Interviewer: The target is the bacterial tRNA threonylcarbamoyladenosine biosynthesis protein TsaE: MHGVFSTNSEEDTARLAARFASALAPGAIVLLTGDLGAGKTVFVRGMAAGIGVDPDEVSSPTFTLIQEYRGRSTLFHVDLYRIEGGEVDDLGLEELTTAGGIAAIEWAEKLPRPLPGAISVTILDQGDDRRKIEIEKGPRVRPTPTGSSALPW

The starting minibinder is: SRIERLFLRLSEDFQIELRRKGYHRAADGVRRVARYVAENPGIDPARMLRDASAKFREVAEMIPQRLKANVNMLMRVLRKALAKRAEEMRRQ

The predicted pose of the binder on its target:
């Protein structure tokens, strides 16, 4: 599932997230970006529902960096709010899903570079619980040309 | 090292949350590992990693499934910190 989607309520956002998560391959890493209150945690609750986890059990893991939920697969819910950008590489986030499962990473703008093969989800507040949700397979390479061998992605 | 400071800070955050949720023995276990690492810069890093791993396995058995991934994360960060400590010890 890729593209630009419009939602008109939290329920719409959660339903979209559930459909998105149910189609994810094992090992998928989802990078969530958006302002505070844009709906990142609502999206993660929808993702949890999509894999058979009770969405009411999902809350932001702010102090505990990671919360792990078990449904048909495992969902690792990560919140980078308290992490500095230079520290993110030391966390080994790309290793979270090597044994299977999926990861949803909030505050992914803290990442100094994209995680290989990750899916980017941008949630843009449109007012009145309306959202514009952009889902891109594989993060783009940052536009910092360093030479002819650089590859745009 | 910066990685070691990160380990200690993540350990402290996890302790706070564990105590908040009533898992005091688990929090004590995490604190003991953090102090062991901080107070013993001369211990063989491979030995320290084995000792920390054993204690963190005990901690993992004391906490609900939802929180266990934090132990694995702490171990990953510690492993990186101790690899850097080992490299520095070889340079003397």
């Amino acid at each position: 599932m890729h593209g630009v989607f419009s939602t008109n309520s939290e329920e719409d956002t959660a339903r979209l997230a559930a459909r998105f998560a149910s189609a994810l391959a094992p090992g998928a890493i989802v990078l969530l970006t958006g302002d505070l209150g844009a709906g990142k945690t609502v999206f993660v609750r929808g993702m949890a529902a999509g894999i058979g986890v009770d969405p009411d059990e999902v809350s932001s893991p702010t102090f505990t960096l990671i919360q792990e939920y078990r449904g048909r697969s495992t969902l690792f819910h990560v919140d980078l709010y308290r992490i500095e950008g230079g520290e993110v590489d030391d966390l080994g986030l790309e290793e979270l899903t090597t044994a299977g499962g999926i990861a949803a990473i909030e505050w992914a703008e803290k990442l100094p570079r994209p995680l290989p093969g990750a899916i980017s989800v941008t949630i843009l507040d449109q007012g009145d619980d309306r959202r514009k949700i952009e889902i891109e397979k594989g993060p783009r390479v940052r536009p910092t040309p360093t030479g002819s061998s650089a590859l745009p992605w | 090292s910066r990685i070691e400071r990160l380990f200690l800070r993540l350990s402290e955050d996890f302790q706070i949350e564990l105590r908040r949720k009533g898992y005091h023995r688990a929090a004590d276990g995490v604190r003991r590992v953090a102090r062991y690492v901080a107070e013993n810069p001369g211990i063989d890093p491979a030995r320290m990693l084995r000792d920390a791993s054993a204690k963190f396995r005990e901690v993992a058995e004391m906490i609900p499934q939802r929180l266990k991934a934090n132990v694995n994360m702490l171990m990953r960060v510690l492993r990186k910190a101790l690899a850097k400590r080992a490299e520095e010890m070889r340079r003397q």

All structures and binding effects here are computed, not measured.

If the binder carries Q65I and N70L, does predicted binding get stronger?

Designer: No, it weakens. On helix 4, binder Q65 loses its hydrogen bond to target E68. Leucine cannot make N70's hydrogen bonds to the backbone of target T64 and I66, and rests against target I66 and F76 as the binder shifts. Either substitution could be responsible.

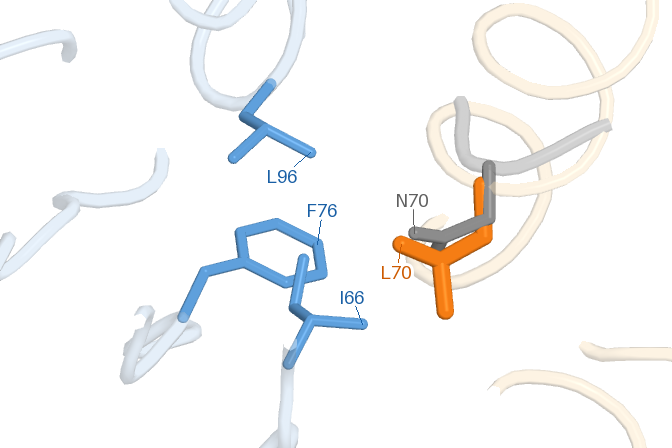
N70L near target I66 and F76, with the old binder overlaid on the new pose, the old side chain gray, the new orange and target residues blue. Each close-up shows one of several predicted models, with close polar atoms joined by dashes; the text follows the consensus of the predictions, so the two can differ.

Interviewer: Say whether E17L with M73I raises predicted binding.

Designer: It doesn't; binding is flat. Binder position 17, on helix 1, keeps target T64 but loses F63, while position 73 keeps target L65 and L91 but loses I66. The remaining packing seems sufficient.

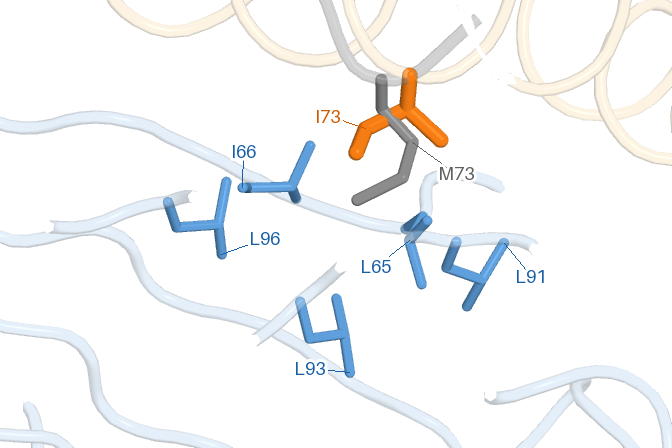
M73I near target L65, I66 and L91.

Interviewer: Do R2Q and N70F reduce predicted affinity?

Designer: Yes, they reduce it. Neutral glutamine gives up binder R2's salt bridge to target D90. The phenylalanine reaches target F76 and L96, but the binder shifts and its D13 loses a salt bridge to target R82.

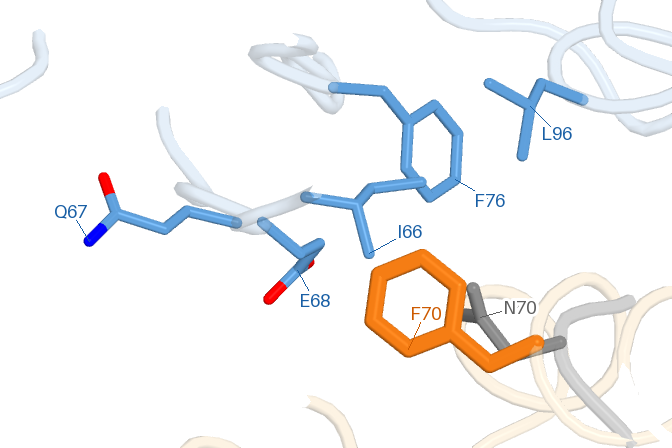
N70F near target I66, F76 and L96, with the old binder overlaid on the new pose.

Interviewer: With L6A and L10I, is binding expected to strengthen?

Designer: No, it weakens instead. On helix 1, binder L6 lies against target E87 and D90, whereas alanine reaches only E87. Isoleucine at 10 firms up a faint contact with target I83, apparently without compensating.

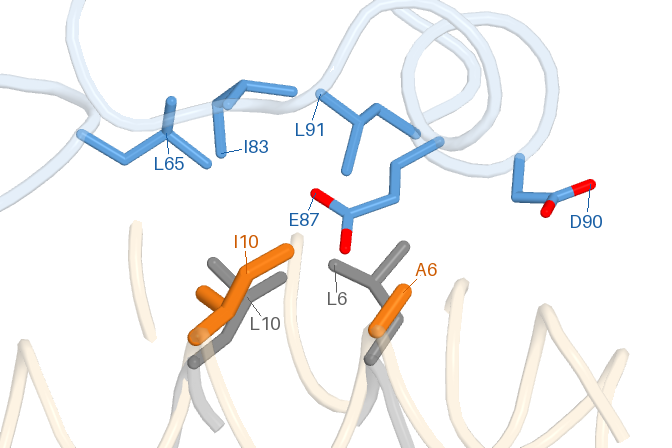
L6A and L10I near target I83, E87 and D90.

Interviewer: Say whether L6K with L10F raises predicted binding.

Designer: It doesn't; it lowers it sharply, and the binder cannot be placed reliably. Binder L10 grazes target L65, I83 and L91, so a ring might crowd them, though lysine at 6 could also be the cause.

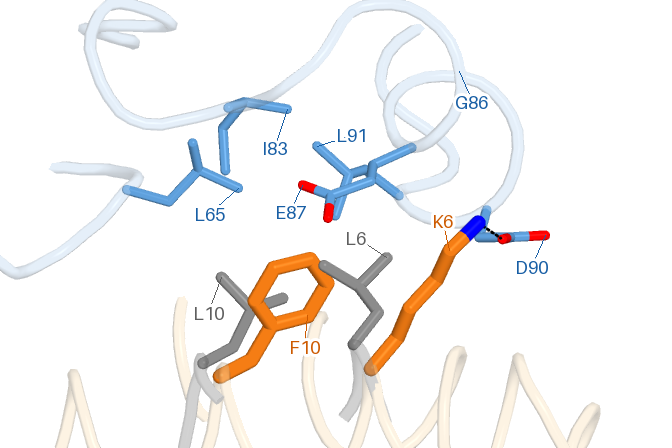
L6K and L10F near target L65, I83, E87 and L91.

Interviewer: Do V77H and K80S reduce computed affinity?

Designer: Yes, greatly, leaving no trustworthy arrangement. In the reference, still the starting design, V77 touches target L91 and K80 hydrogen bonds to the backbone of target D89. A polar ring and a short serine may suit those helix 4 roles poorly.

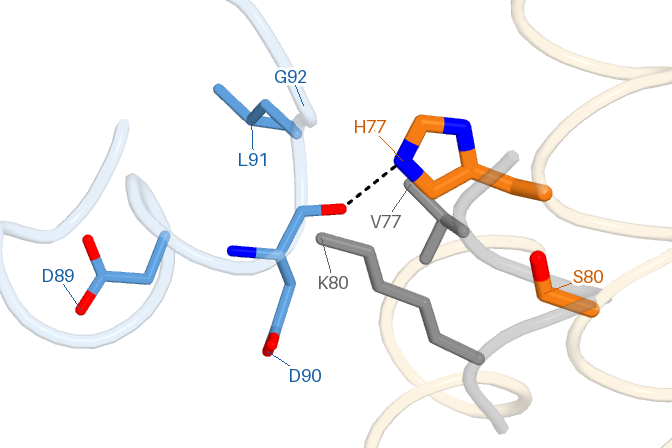
V77H and K80S near target D89, D90 and L91.

Interviewer: If the binder carries A81L, does modelled binding get stronger?

Designer: No, it stays about the same. Neither side chain at this helix 4 position makes lasting contact with the target.

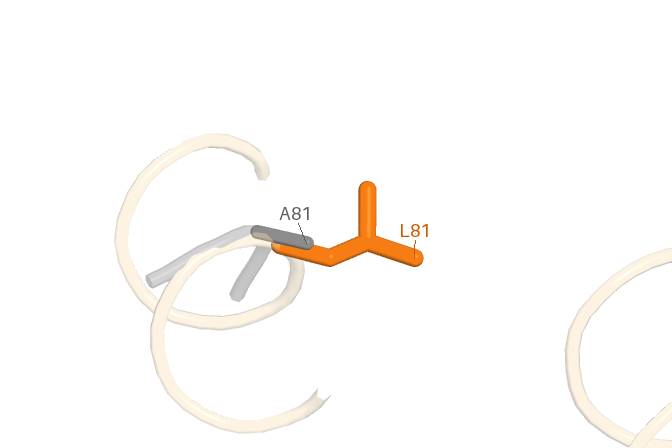
A81L, with no target residue close enough to draw.

Interviewer: Say whether R9I raises predicted binding.

Designer: It doesn't; it lowers it drastically. Binder R9, on helix 1, forms a salt bridge with target E87 and a hydrogen bond to the backbone of target R82. Isoleucine can make neither, so this lone substitution points to R9 as an anchor.

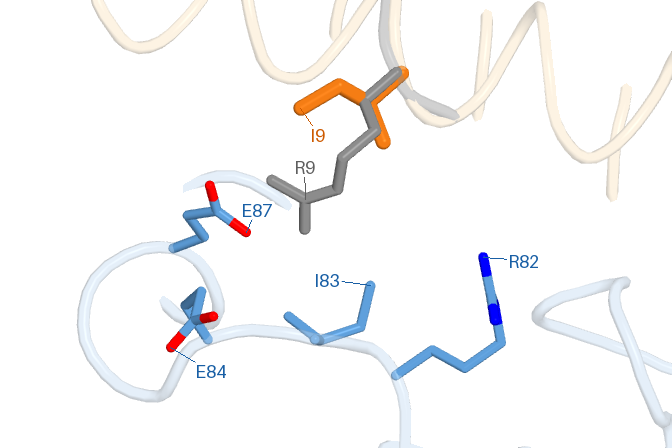
R9I near target R82 and E87.

Interviewer: Do I3V and K21Q reduce predicted affinity?

Designer: No, they raise it, and this design becomes the reference. Valine on helix 1 touches target D90 as isoleucine does, and binder position 21 has no stable contact either way. The contacts don't explain the gain.

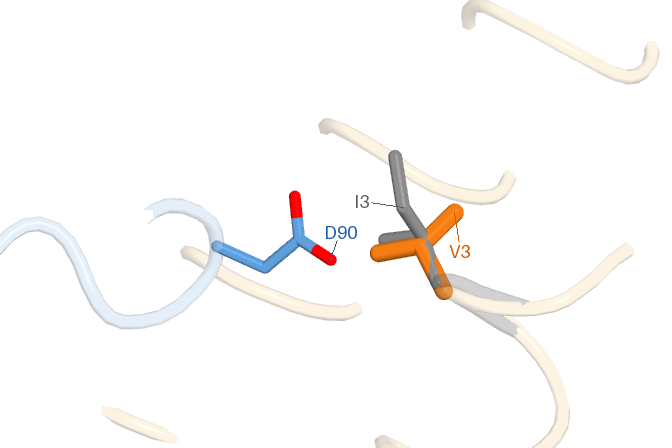
I3V near target D90.

Interviewer: With E17M and R66M added, is binding expected to strengthen?

Designer: No, it stays about level. Binder M17 still meets target F63 and T64. Binder M66 adds packing against target Q67 and Y69 and keeps the main-chain hydrogen bond to target E68. Losses elsewhere, including binder M73's contact with target L65, may offset that.

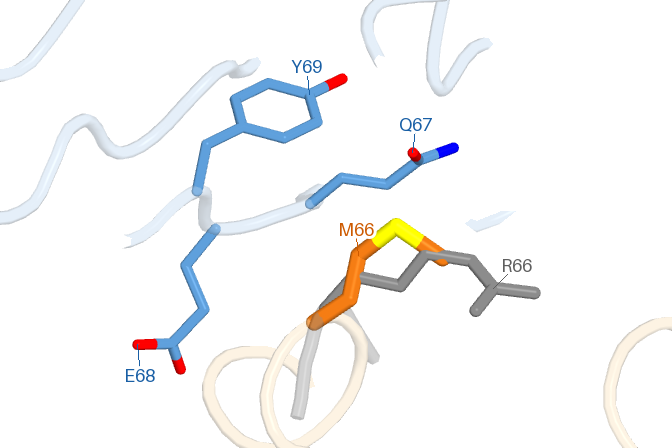
R66M near target Q67, E68 and Y69.

Interviewer: Say whether R2P raises computed binding.

Designer: It doesn't; binding is flat. In this reference, binder R2 only brushes target G86, so little is lost when proline makes no contact. Proline is also generally tolerated at the start of a helix.

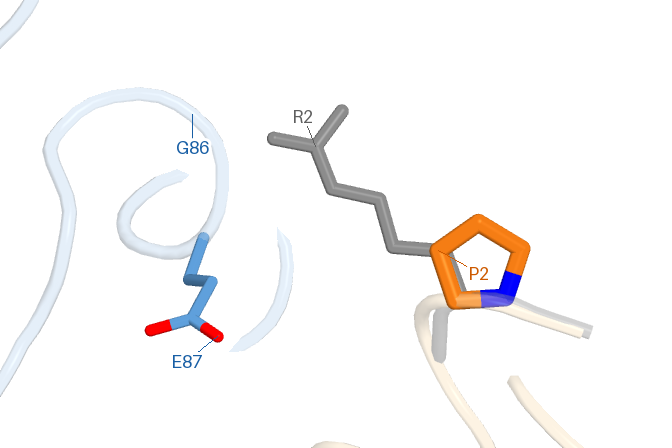
R2P near target G86 and E87.

Interviewer: Do L67T and V77L reduce predicted affinity?

Designer: No, they raise it, and both join the reference. Binder position 67 trades a glancing contact with target T64 for one with Q67. Position 77 moves its packing from target L91 to D90, and binder L10 gains target I83. Leucine's longer reach may help, but neither substitution is tested alone.

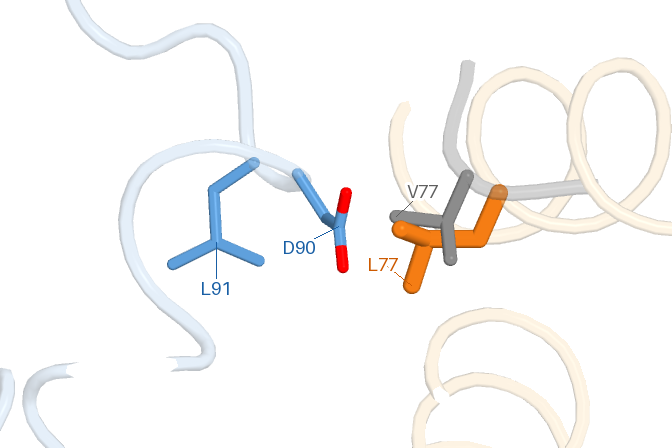
V77L near target D90 and L91.

Interviewer: If the binder carries R2W and K68D, does predicted binding get stronger?

Designer: No, it weakens severely. In this reference, binder R2 has a salt bridge with target D90, which tryptophan replaces with packing alone. Binder K68 skims target E68; aspartate there pairs with target R70 but puts negative charge beside E68. Either electrostatic cost could contribute.

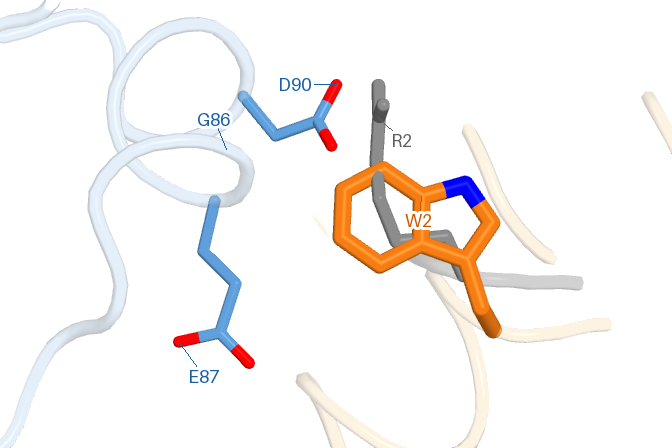
R2W near target G86, E87 and D90.

Interviewer: Say whether R66M with M73Y raises modelled binding.

Designer: It doesn't; it lowers it steeply. Binder M66 keeps the backbone bond to target E68. Tyrosine retains target L65, I66 and L91 and adds a hydrogen bond to L91's backbone, so the contacts don't explain the drop. Since R66M is tolerated alongside E17M, I suspect the rigid ring fits this hydrophobic patch poorly.

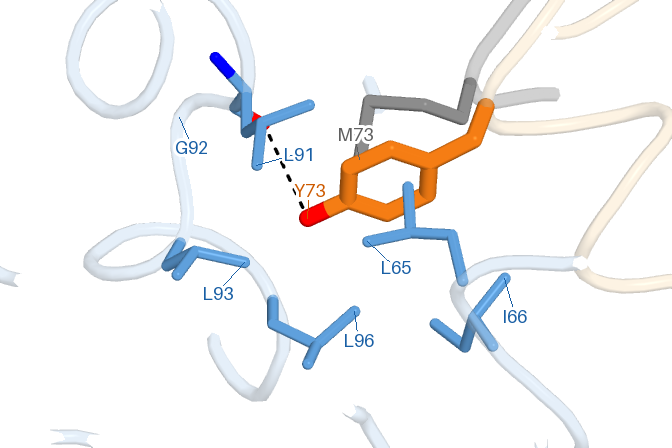
M73Y near target L65, I66 and L91.

Interviewer: Do N70W and L77Y reduce predicted affinity?

Designer: Yes, heavily, and no dependable placement emerges. Binder N70 sits against target I66 and binder L77 against target D90, so two large rings may keep helix 4 from seating.

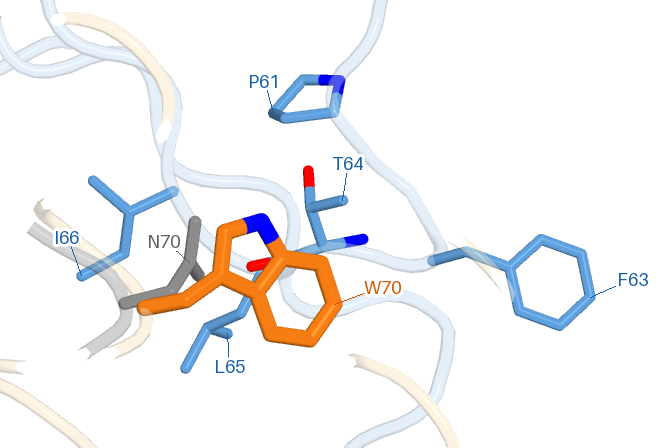
N70W near target T64, L65 and I66, with the variant overlaid on the earlier design's pose.

Interviewer: With R76K, is binding expected to strengthen?

Designer: No, it stays about the same. Lysine on helix 4 preserves the salt bridge to target E95, trading packing there for hydrogen bonds to the backbone of target L91 and G92. Either positive side chain seems to serve.

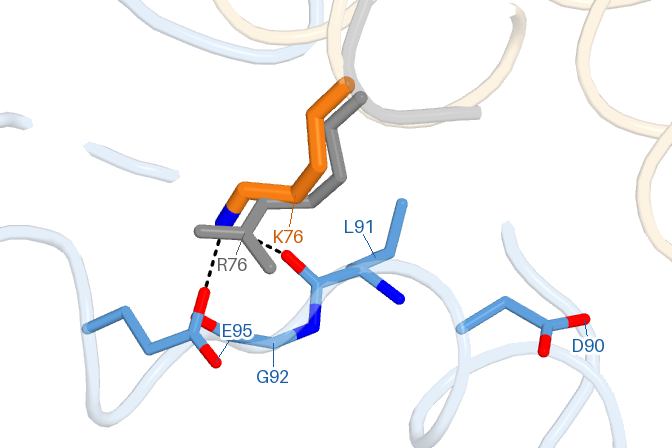
R76K near target L91, G92 and E95.

Interviewer: Say whether N70M raises predicted binding.

Designer: It does, and this design becomes the reference. Methionine gives up asparagine's hydrogen bond to the backbone of target I66 but nestles against both target L65 and I66. A flexible, unbranched hydrophobic chain may fit better here than leucine or a ring, although those appear only alongside other substitutions.

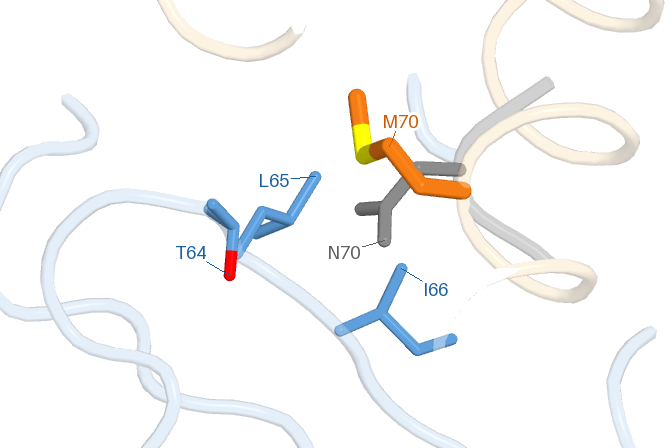
N70M near target T64, L65 and I66.

Interviewer: Which design is best overall?

Designer: This one, carrying I3V, K21Q, L67T, N70M and V77L, is predicted to bind far better than the start: SRVERLFLRLSEDFQIELRRQGYHRAADGVRRVARYVAENPGIDPARMLRDASAKFREVAEMIPQRTKAMVNMLMRLLRKALAKRAEEMRRQ

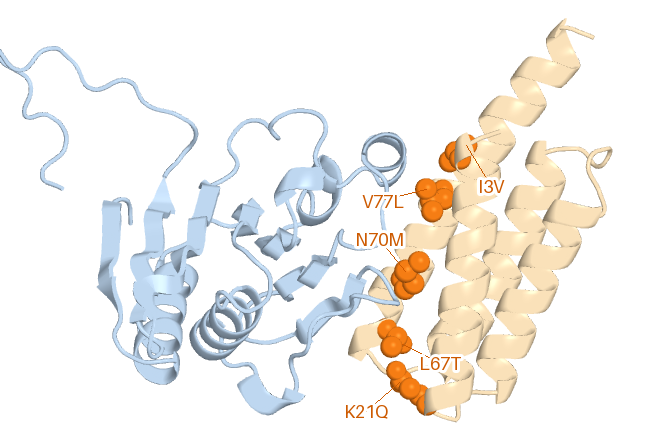
The final complex, with the target pale blue, the binder pale orange and side chains that differ from the start as orange spheres.

Interviewer: What does this target want from a binder?

Designer: The predictions favor two helices that combine charge pairing with aliphatic packing. On helix 1, the clearest need is arginine at 9, facing target E87 and the backbone of target R82. Binder D13 pairs with target R82, and leucines at 6 and 10 seem worth keeping.

On helix 4, they favor methionine at 70 against target L65 and I66, methionine or isoleucine at 73 against target L91, and leucine at 77, supported only together with threonine at 67. Binder position 76 suits a positive charge facing target E95, binder K80 reaches the backbone of target D89 and D90, and position 66 holds target E68 through its main chain.

Avoid stripping away the arginine at 9, and be wary of rings: every design adding one at binder position 2, 10, 70, 73 or 77 is predicted to bind more weakly, though each also carries a second substitution.